# Designing a nanobody against a tetratricopeptide repeat protein

The target, a tetratricopeptide repeat protein from Pseudomonadota: MDTLTHEQIKEFCQVGDGLLESGDYKAAIGQYNLAWELIPEPKNNWEAATWELTAIGDACFLGGFFISAKESLEYAMTCPDAIGNPFLHLRLGQALYERGETDRAADVLM

The starting nanobody, numbered sequentially along its chain: QVQLQESGGGLVQAGESLRLSCAASGGTFSTYAMGWFRQAPGKEREFVASISWSGRTTYAMDFVKGRFTISRDNSKNTLYLQMNSLKPEDTAVYYCAATNFGGSVKRESIYQYWGQGTQVTVSS

In silico complex, binder last:
């Protein structure tokens, strides 16, 4: 990943973080998506993908967008070091529970 | 596995300064968000400050922001907390922590790696 692309991703993440902190979840998701789009293909080979997808998934969850939270967190599971993060499993399980997928939620939390 | 080790704690008088350090090993420091938490005797552990992988800093309260500064040096795999104008109520065990989970950095539960802590004692 070249230096300019890396700096652009960081800038979008910084704006997204500020919006998330102020509770503007939809705008935060928009900024995180812009960062995600800049990650080179294949995106799930990059450690940055874990950051962006979990940021997107968390912002979606906090904003009540549980379908998008589930999809983003499921894809994050294919990204570097994601399986080793217990909070990712917890948040995915919470999103599944909010959607009524209780058997799947229990499986993810195991 | 990321391993974290705090240092720089000790006994100081009110009004003095300390700089805490947290050395990280066993992983890629630059891809983690880092945070400082503290726990006074008989109290719950509380958020102090964090710095994201992108360099964005977050502080718990305005009074901490005016006295404490978080920074990181990715070339040394080290996180810092500069604490100025220390008060007896700052007495606590200070912990550094790390996460690769994006977004919400104030939540203790997102941090998957923790140091053993360093004692800071501020006498009047």
């Amino acid at each position: 990943m070249d230096t300019l692309t890396h700096e652009q991703i960081k800038e979008f993440c910084q704006v997204g973080d500020g919006l998330l902190e102020s509770g503007d979840y939809k705008a935060a998701i928009g900024q995180y998506n812009l960062a995600w789009e800049l990650i080179p293909e294949p995106k799930n080979n990059w450690e940055a993908a874990t950051w962006e997808l979990t940021a997107i998934g968390d912002a979606c969850f906090l904003g009540g967008f549980f379908i998008s939270a589930k999809e983003s967190l499921e894809y994050a599971m294919t990204c570097p070091d994601a399986i080793g993060n217990p909070f990712l499993h917890l948040r995915l399980g919470q999103a599944l529970y909010e959607r009524g997928e209780t058997d799947r939620a229990a499986d993810v939390l195991m | 596995q990321v391993q974290l080790q705090e240092s720089g704690g000790g006994l100081v008088q009110a009004g003095e300064s300390l700089r805490l350090s947290c050395a990280a090993s066993g992983g890629t420091f630059s891809t983690y968000a880092m945070g400082w938490f503290r726990q006074a005797p008989g109290k719950e552990r509380e958020f102090v400050a964090s710095i994201s992988w992108s360099g964005r800093t977050t502080y718990a309260m305005d009074f901490v922001k005016g006295r404490f500064t978080i920074s990181r040096d990715n070339s040394k795999n080290t996180l810092y907390l500069q604490m100025n104008s220390l008060k007896p109520e700052d007495t606590a065990v200070y912990y550094c922590a790390a996460t690769n989970f994006g977004g919400s950095v104030k939540r203790e539960s997102i941090y998957q790696y923790w140091g053993q802590g360093t004692q800071v004692t501020v006498s009047s």

All structures and binding effects here are computed predictions that only experiments could confirm.

## N100T/S104V

Both substitutions lie in the binder's CDR3 loop. N100 hydrogen-bonds to target N85 and the D81 backbone, and S104 to target D58.

The pair is predicted to destabilize the complex greatly, so the starting design remains the template, the best design so far. No reliable binding mode emerges. Lost hydrogen bonds may be responsible, at either position or both.

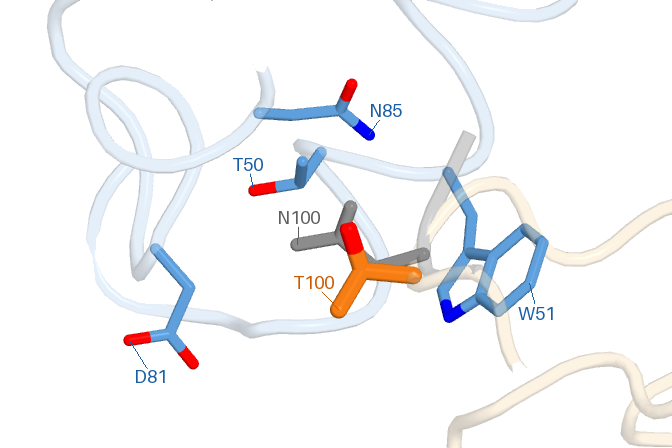
N100T overlaid on the template's pose near target T50, W51, D81 and N85, with the old side chain gray, the new one orange and target residues blue. Only one of the repeated predictions is pictured each time, with dashes for its possible hydrogen bonds; the text follows the consensus of the predictions, so the two can differ.

## T31Y/S104L/I110V

In CDR1, T31 hydrogen-bonds to target E47 and makes a backbone hydrogen bond with W51. In CDR3, S104 bonds to target D58 and I110 rests against target F87.

The calculation strongly favors this candidate, which becomes the template. Y31 trades its old hydrogen bonds for one to target H6 and lies against E47 and A48. L104 reaches target L20, E21 and L62, with a backbone bond to D58, while V110 still touches F87. Elsewhere, binder F101 gains target L73, and binder S54 loses its bond to Q14. The larger side chains plausibly bury more surface, though their contributions are not separated.

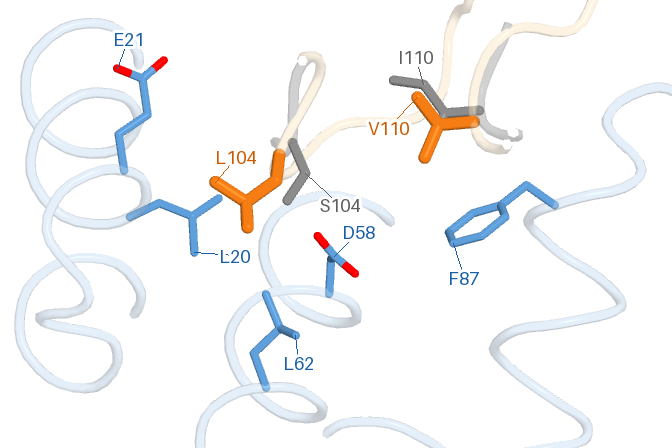
S104L/I110V with target L20, E21, D58, L62 and F87.

## Y31R/V110A

Binder Y31 touches target H6, E47 and A48, while V110 meets target F87.

This candidate is heavily disfavored and cannot be placed with confidence. Removing a ring and shortening a nonpolar side chain may cost more than arginine could gain near the acidic E47.

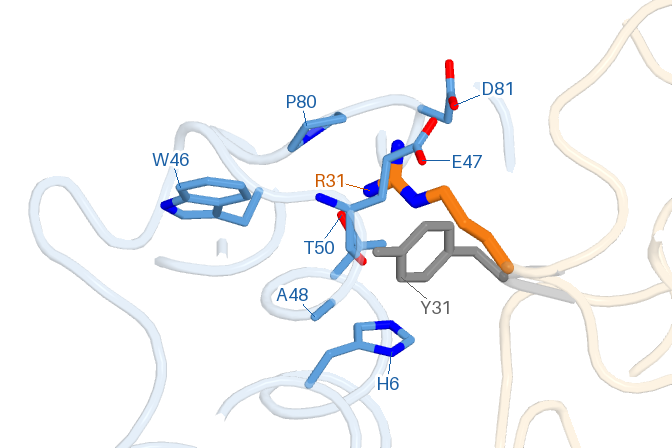
Y31R overlaid on the template's pose near target H6, E47 and A48.

## S52I

S52, in CDR2, hydrogen-bonds to target D17.

Isoleucine alone is predicted to destabilize the complex severely, leaving no trustworthy structure. It lacks the hydroxyl, and its branch next to the backbone may crowd the site.

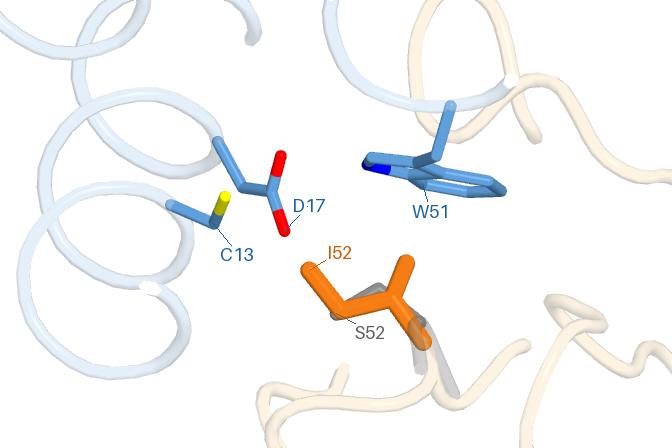
S52I overlaid on the template's pose near target C13, D17 and W51.

## T28G/N100M/S109Q

T28 in CDR1 hydrogen-bonds to target E47. In CDR3, N100 bonds to target D81 and N85, and S109 touches target F87.

The calculation strongly disfavors the combination. The nanobody adopts a different pose, with M100 against target K26, I29 and F65, while G28 and Q109 only graze the surface. Losing polar anchors may have undermined the original arrangement.

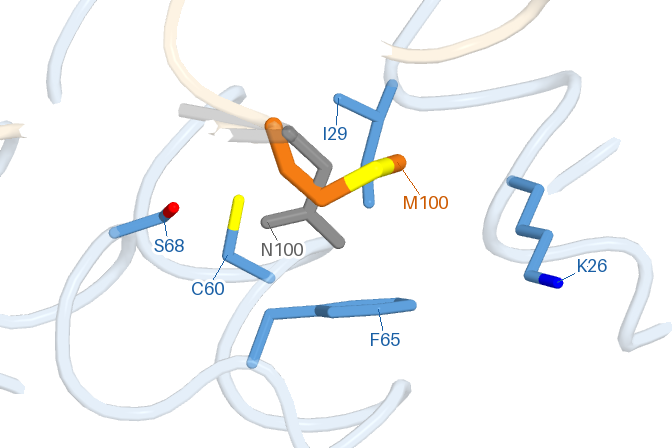
N100M near target K26, I29, F65 and S68, with the old binder overlaid on the candidate's pose.

## Y31R/G102Y

Binder Y31 contacts target H6, E47 and A48. G102, in CDR3, makes a backbone hydrogen bond with target T54.

A large destabilization is predicted, with no dependable binding mode. Tyrosine may not fit where glycine approaches the target helix, but Y31R could also account for the loss.

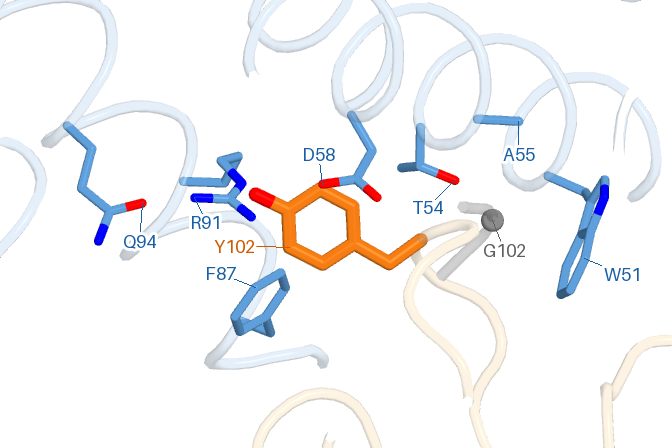
G102Y overlaid on the template's pose near target W51, T54, A55 and D58.

## R56H

In CDR2, R56 lies along target D17 and G18 and forms a salt bridge with E21.

Histidine is predicted to stabilize the complex and enters the template. H56 keeps the D17 contact and hydrogen-bonds to E21, which binder L104 no longer touches. A compact polar ring may serve this acidic patch at a lower cost in flexibility than arginine, although the contacts alone do not explain the gain.

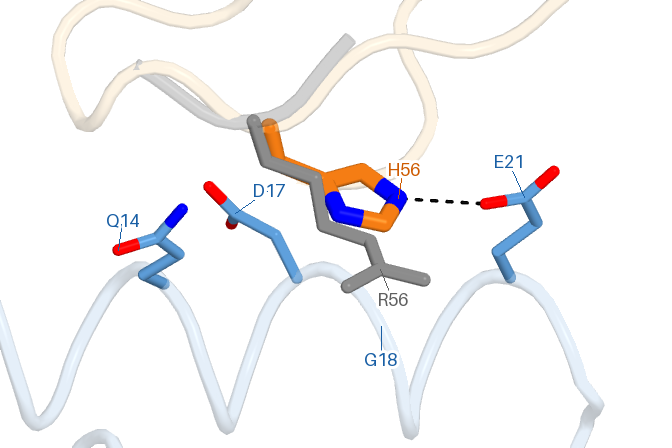
R56H with target Q14, D17, G18 and E21.

## V110Y

Binder V110 makes a nonpolar contact with target F87.

Tyrosine is disfavored by the calculation, so valine stays. Y110 retains F87 and adds a hydrogen bond to target D58, and binder L104 regains E21. However, binder Y31 and T58 lose their bonds to target H6 and E21, and binder A33 leaves target W51. The bulky ring may shift the whole nanobody, so that a local gain costs contacts elsewhere.

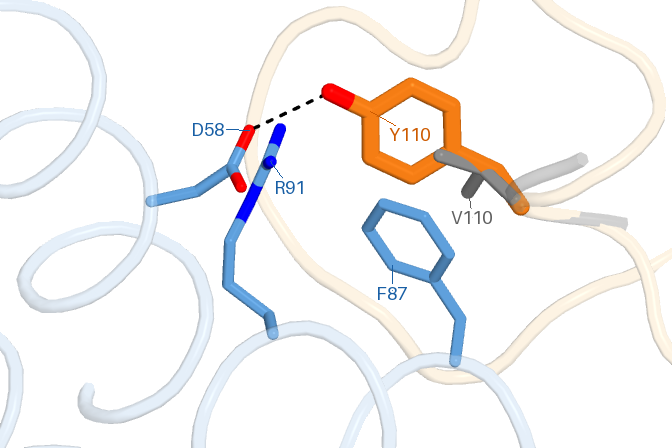
V110Y with target D58, F87 and R91.

## S52L/V110I

Binder S52 bonds to target D17 and now also touches W51. V110, which reverts to the starting isoleucine, sits against target F87.

The calculation favors the pair, and both are carried forward. L52 gives up the hydrogen bond but fits against D17 and W51, while I110 keeps F87. The serine hydroxyl is thus dispensable here, suggesting that the trouble with S52I is shape: leucine branches farther from the backbone. Either substitution could supply the gain.

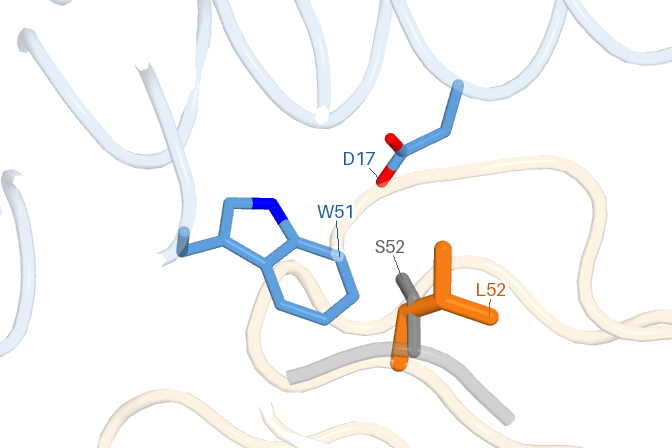
S52L with target D17 and W51.

## A33I/G102N/S109T

Three small binder residues grow. A33 in CDR1 touches target W51, G102 bonds to target T54, and S109 meets target F87.

Together they are predicted to destabilize the complex sharply, and no convincing placement is found. Crowding is a likely cause, though it cannot be assigned to one position.

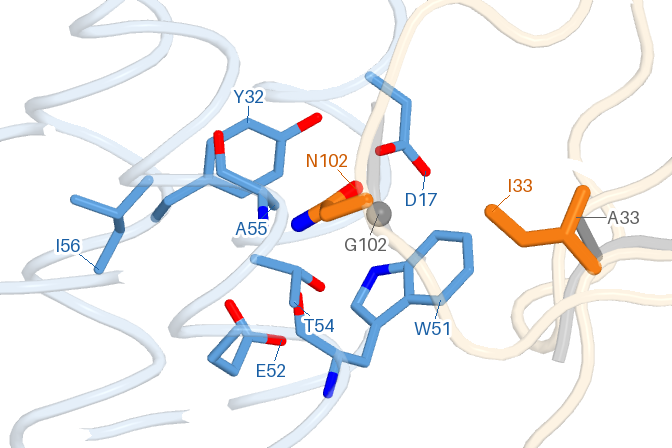
A33I/G102N overlaid on the template's pose near target W51, E52, T54 and A55.

## Y31T/G102P/R107K

Binder Y31 covers target H6, E47 and A48, and G102 bonds to target T54. R107, in CDR3, forms a salt bridge with target D58 and touches F87, close to the like-charged R91.

This candidate is strongly disfavored, and its contacts are uncertain. Proline restricts the backbone and removes its amide hydrogen, which may distort CDR3. Losing the tyrosine ring or the arginine's reach could matter too.

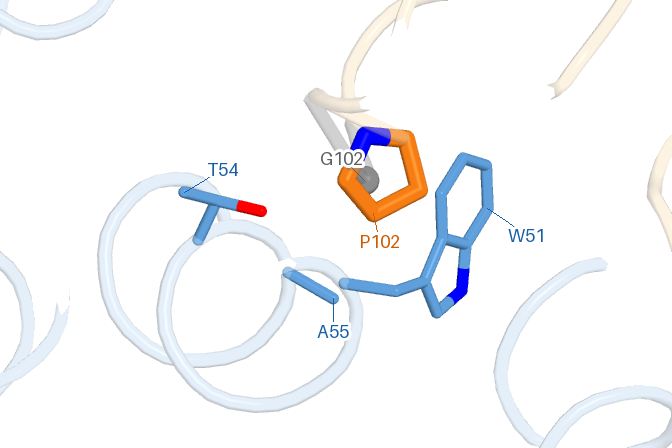
G102P overlaid on the template's pose near target W51, T54 and A55.

## W53R/H56R/G102P

W53, in CDR2, nestles among target I9, K10, C13 and W51. Binder H56 and G102 hydrogen-bond to target E21 and T54, respectively.

The predicted complex is much less stable and has no well-defined geometry. The candidate puts a charge into a largely nonpolar site, reverses the favored R56H and stiffens CDR3, all of which may contribute.

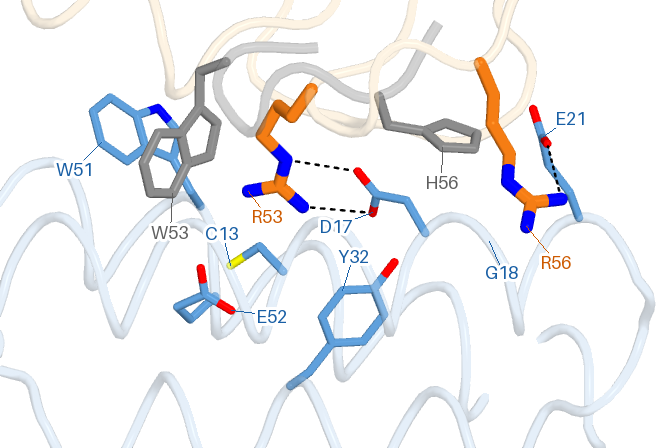
W53R/H56R with target C13, D17, E21 and W51.

## L104S

Binder L104 leans on target L20 and L62 and has a backbone hydrogen bond with D58.

Restoring serine leaves predicted stability essentially unchanged, and the template keeps leucine. S104 preserves the backbone bond, but the nonpolar contacts disappear, as does the salt bridge from binder R107 to D58. Leucine apparently adds little here, which points indirectly to Y31 as the source of the gain from T31Y/S104L/I110V.

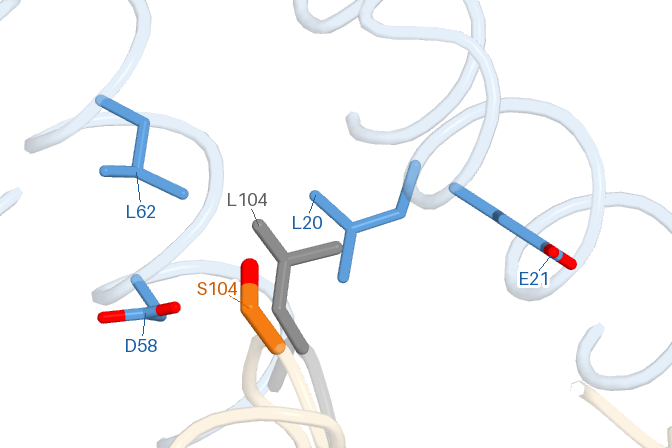
L104S with target L20, E21, D58 and L62.

## N100P

Binder N100 holds a target loop through hydrogen bonds to N85 and the D81 backbone.

The calculation heavily disfavors proline and yields no credible pose. Proline cannot reproduce the bonds of an amide side chain and may also bend CDR3 out of shape.

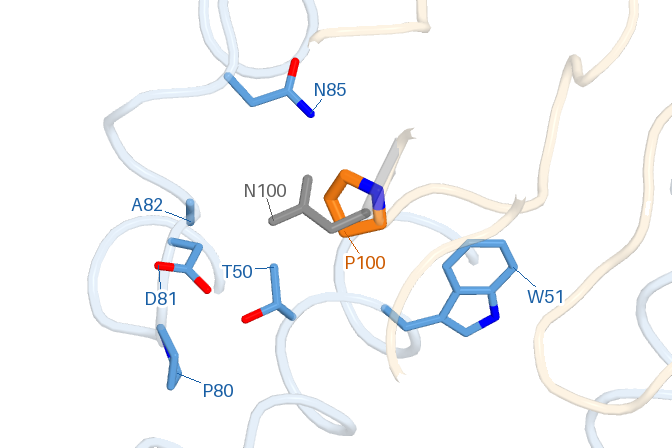
N100P overlaid on the template's pose near target P80, D81, A82 and N85.

## F101Y

F101, in CDR3, is surrounded by target T54, D58, L73, F87, L88 and R91.

Adding a hydroxyl is predicted to destabilize the complex, so phenylalanine stays. Y101 gains a hydrogen bond to D58 but loses L73. The bond probably does not repay the cost of burying a polar group in a partly hydrophobic pocket.

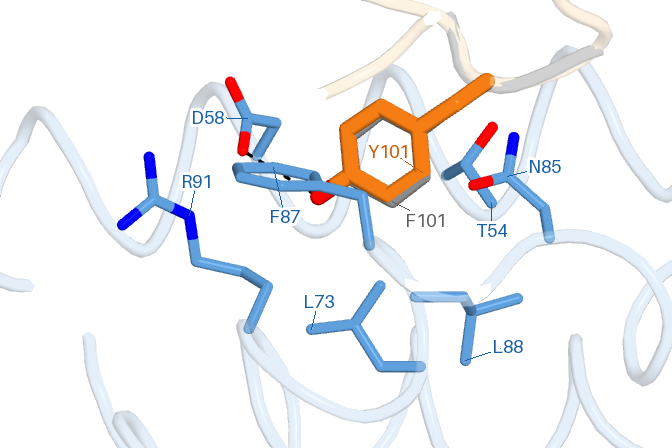
F101Y with target T54, D58, L73, F87, L88 and R91.

## Y31L/S109L/I110F

Binder Y31 hydrogen-bonds to target H6 and covers E47 and A48, while S109 and I110 both touch target F87.

The combination is disfavored by a wide margin, with no reliable structure to inspect. Two larger side chains may compete for room at F87, and leucine cannot replace the tyrosine's hydrogen bond.

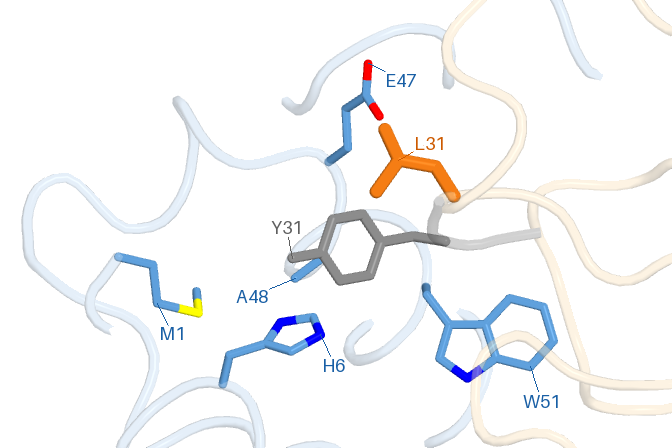
Y31L overlaid on the template's pose near target H6, E47, A48 and W51.

## What this target wants from a binder

The best design carries T31Y/S52L/R56H/S104L, and its complex is predicted to be far more stable than the starting one: QVQLQESGGGLVQAGESLRLSCAASGGTFSYYAMGWFRQAPGKEREFVASILWSGHTTYAMDFVKGRFTISRDNSKNTLYLQMNSLKPEDTAVYYCAATNFGGLVKRESIYQYWGQGTQVTVSS

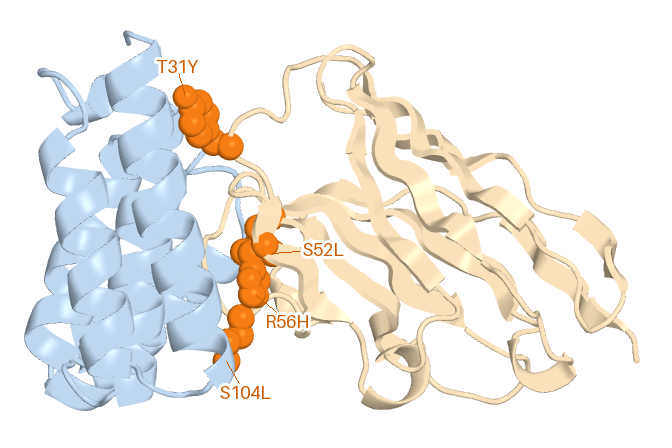
The whole final complex, with the target pale blue, the binder pale orange and side chains that differ from the start as orange spheres.

The predictions favor an interface built around aromatic binder residues: Y31 against target H6, E47 and A48, W53 beside target I9, C13 and W51, and F101 in the pocket lined by target L73, F87 and L88. Only F101 is tested alone, and there phenylalanine is preferred to tyrosine.

Among the binder's polar residues, the predictions favor N100 for bonding to target D81 and N85, and histidine over arginine at 56, facing target E21. Binder position 52 accepts serine or leucine, 104 accepts either about equally, and 110 suits a medium aliphatic side chain against target F87.

The calculation argues against isoleucine at binder position 52, proline at 100 and tyrosine at 110. It also supports keeping A33, G102 and S109 small, though that evidence comes only from combined substitutions. Finally, an extra hydrogen bond to target D58 is not favored when it comes at the expense of existing contacts.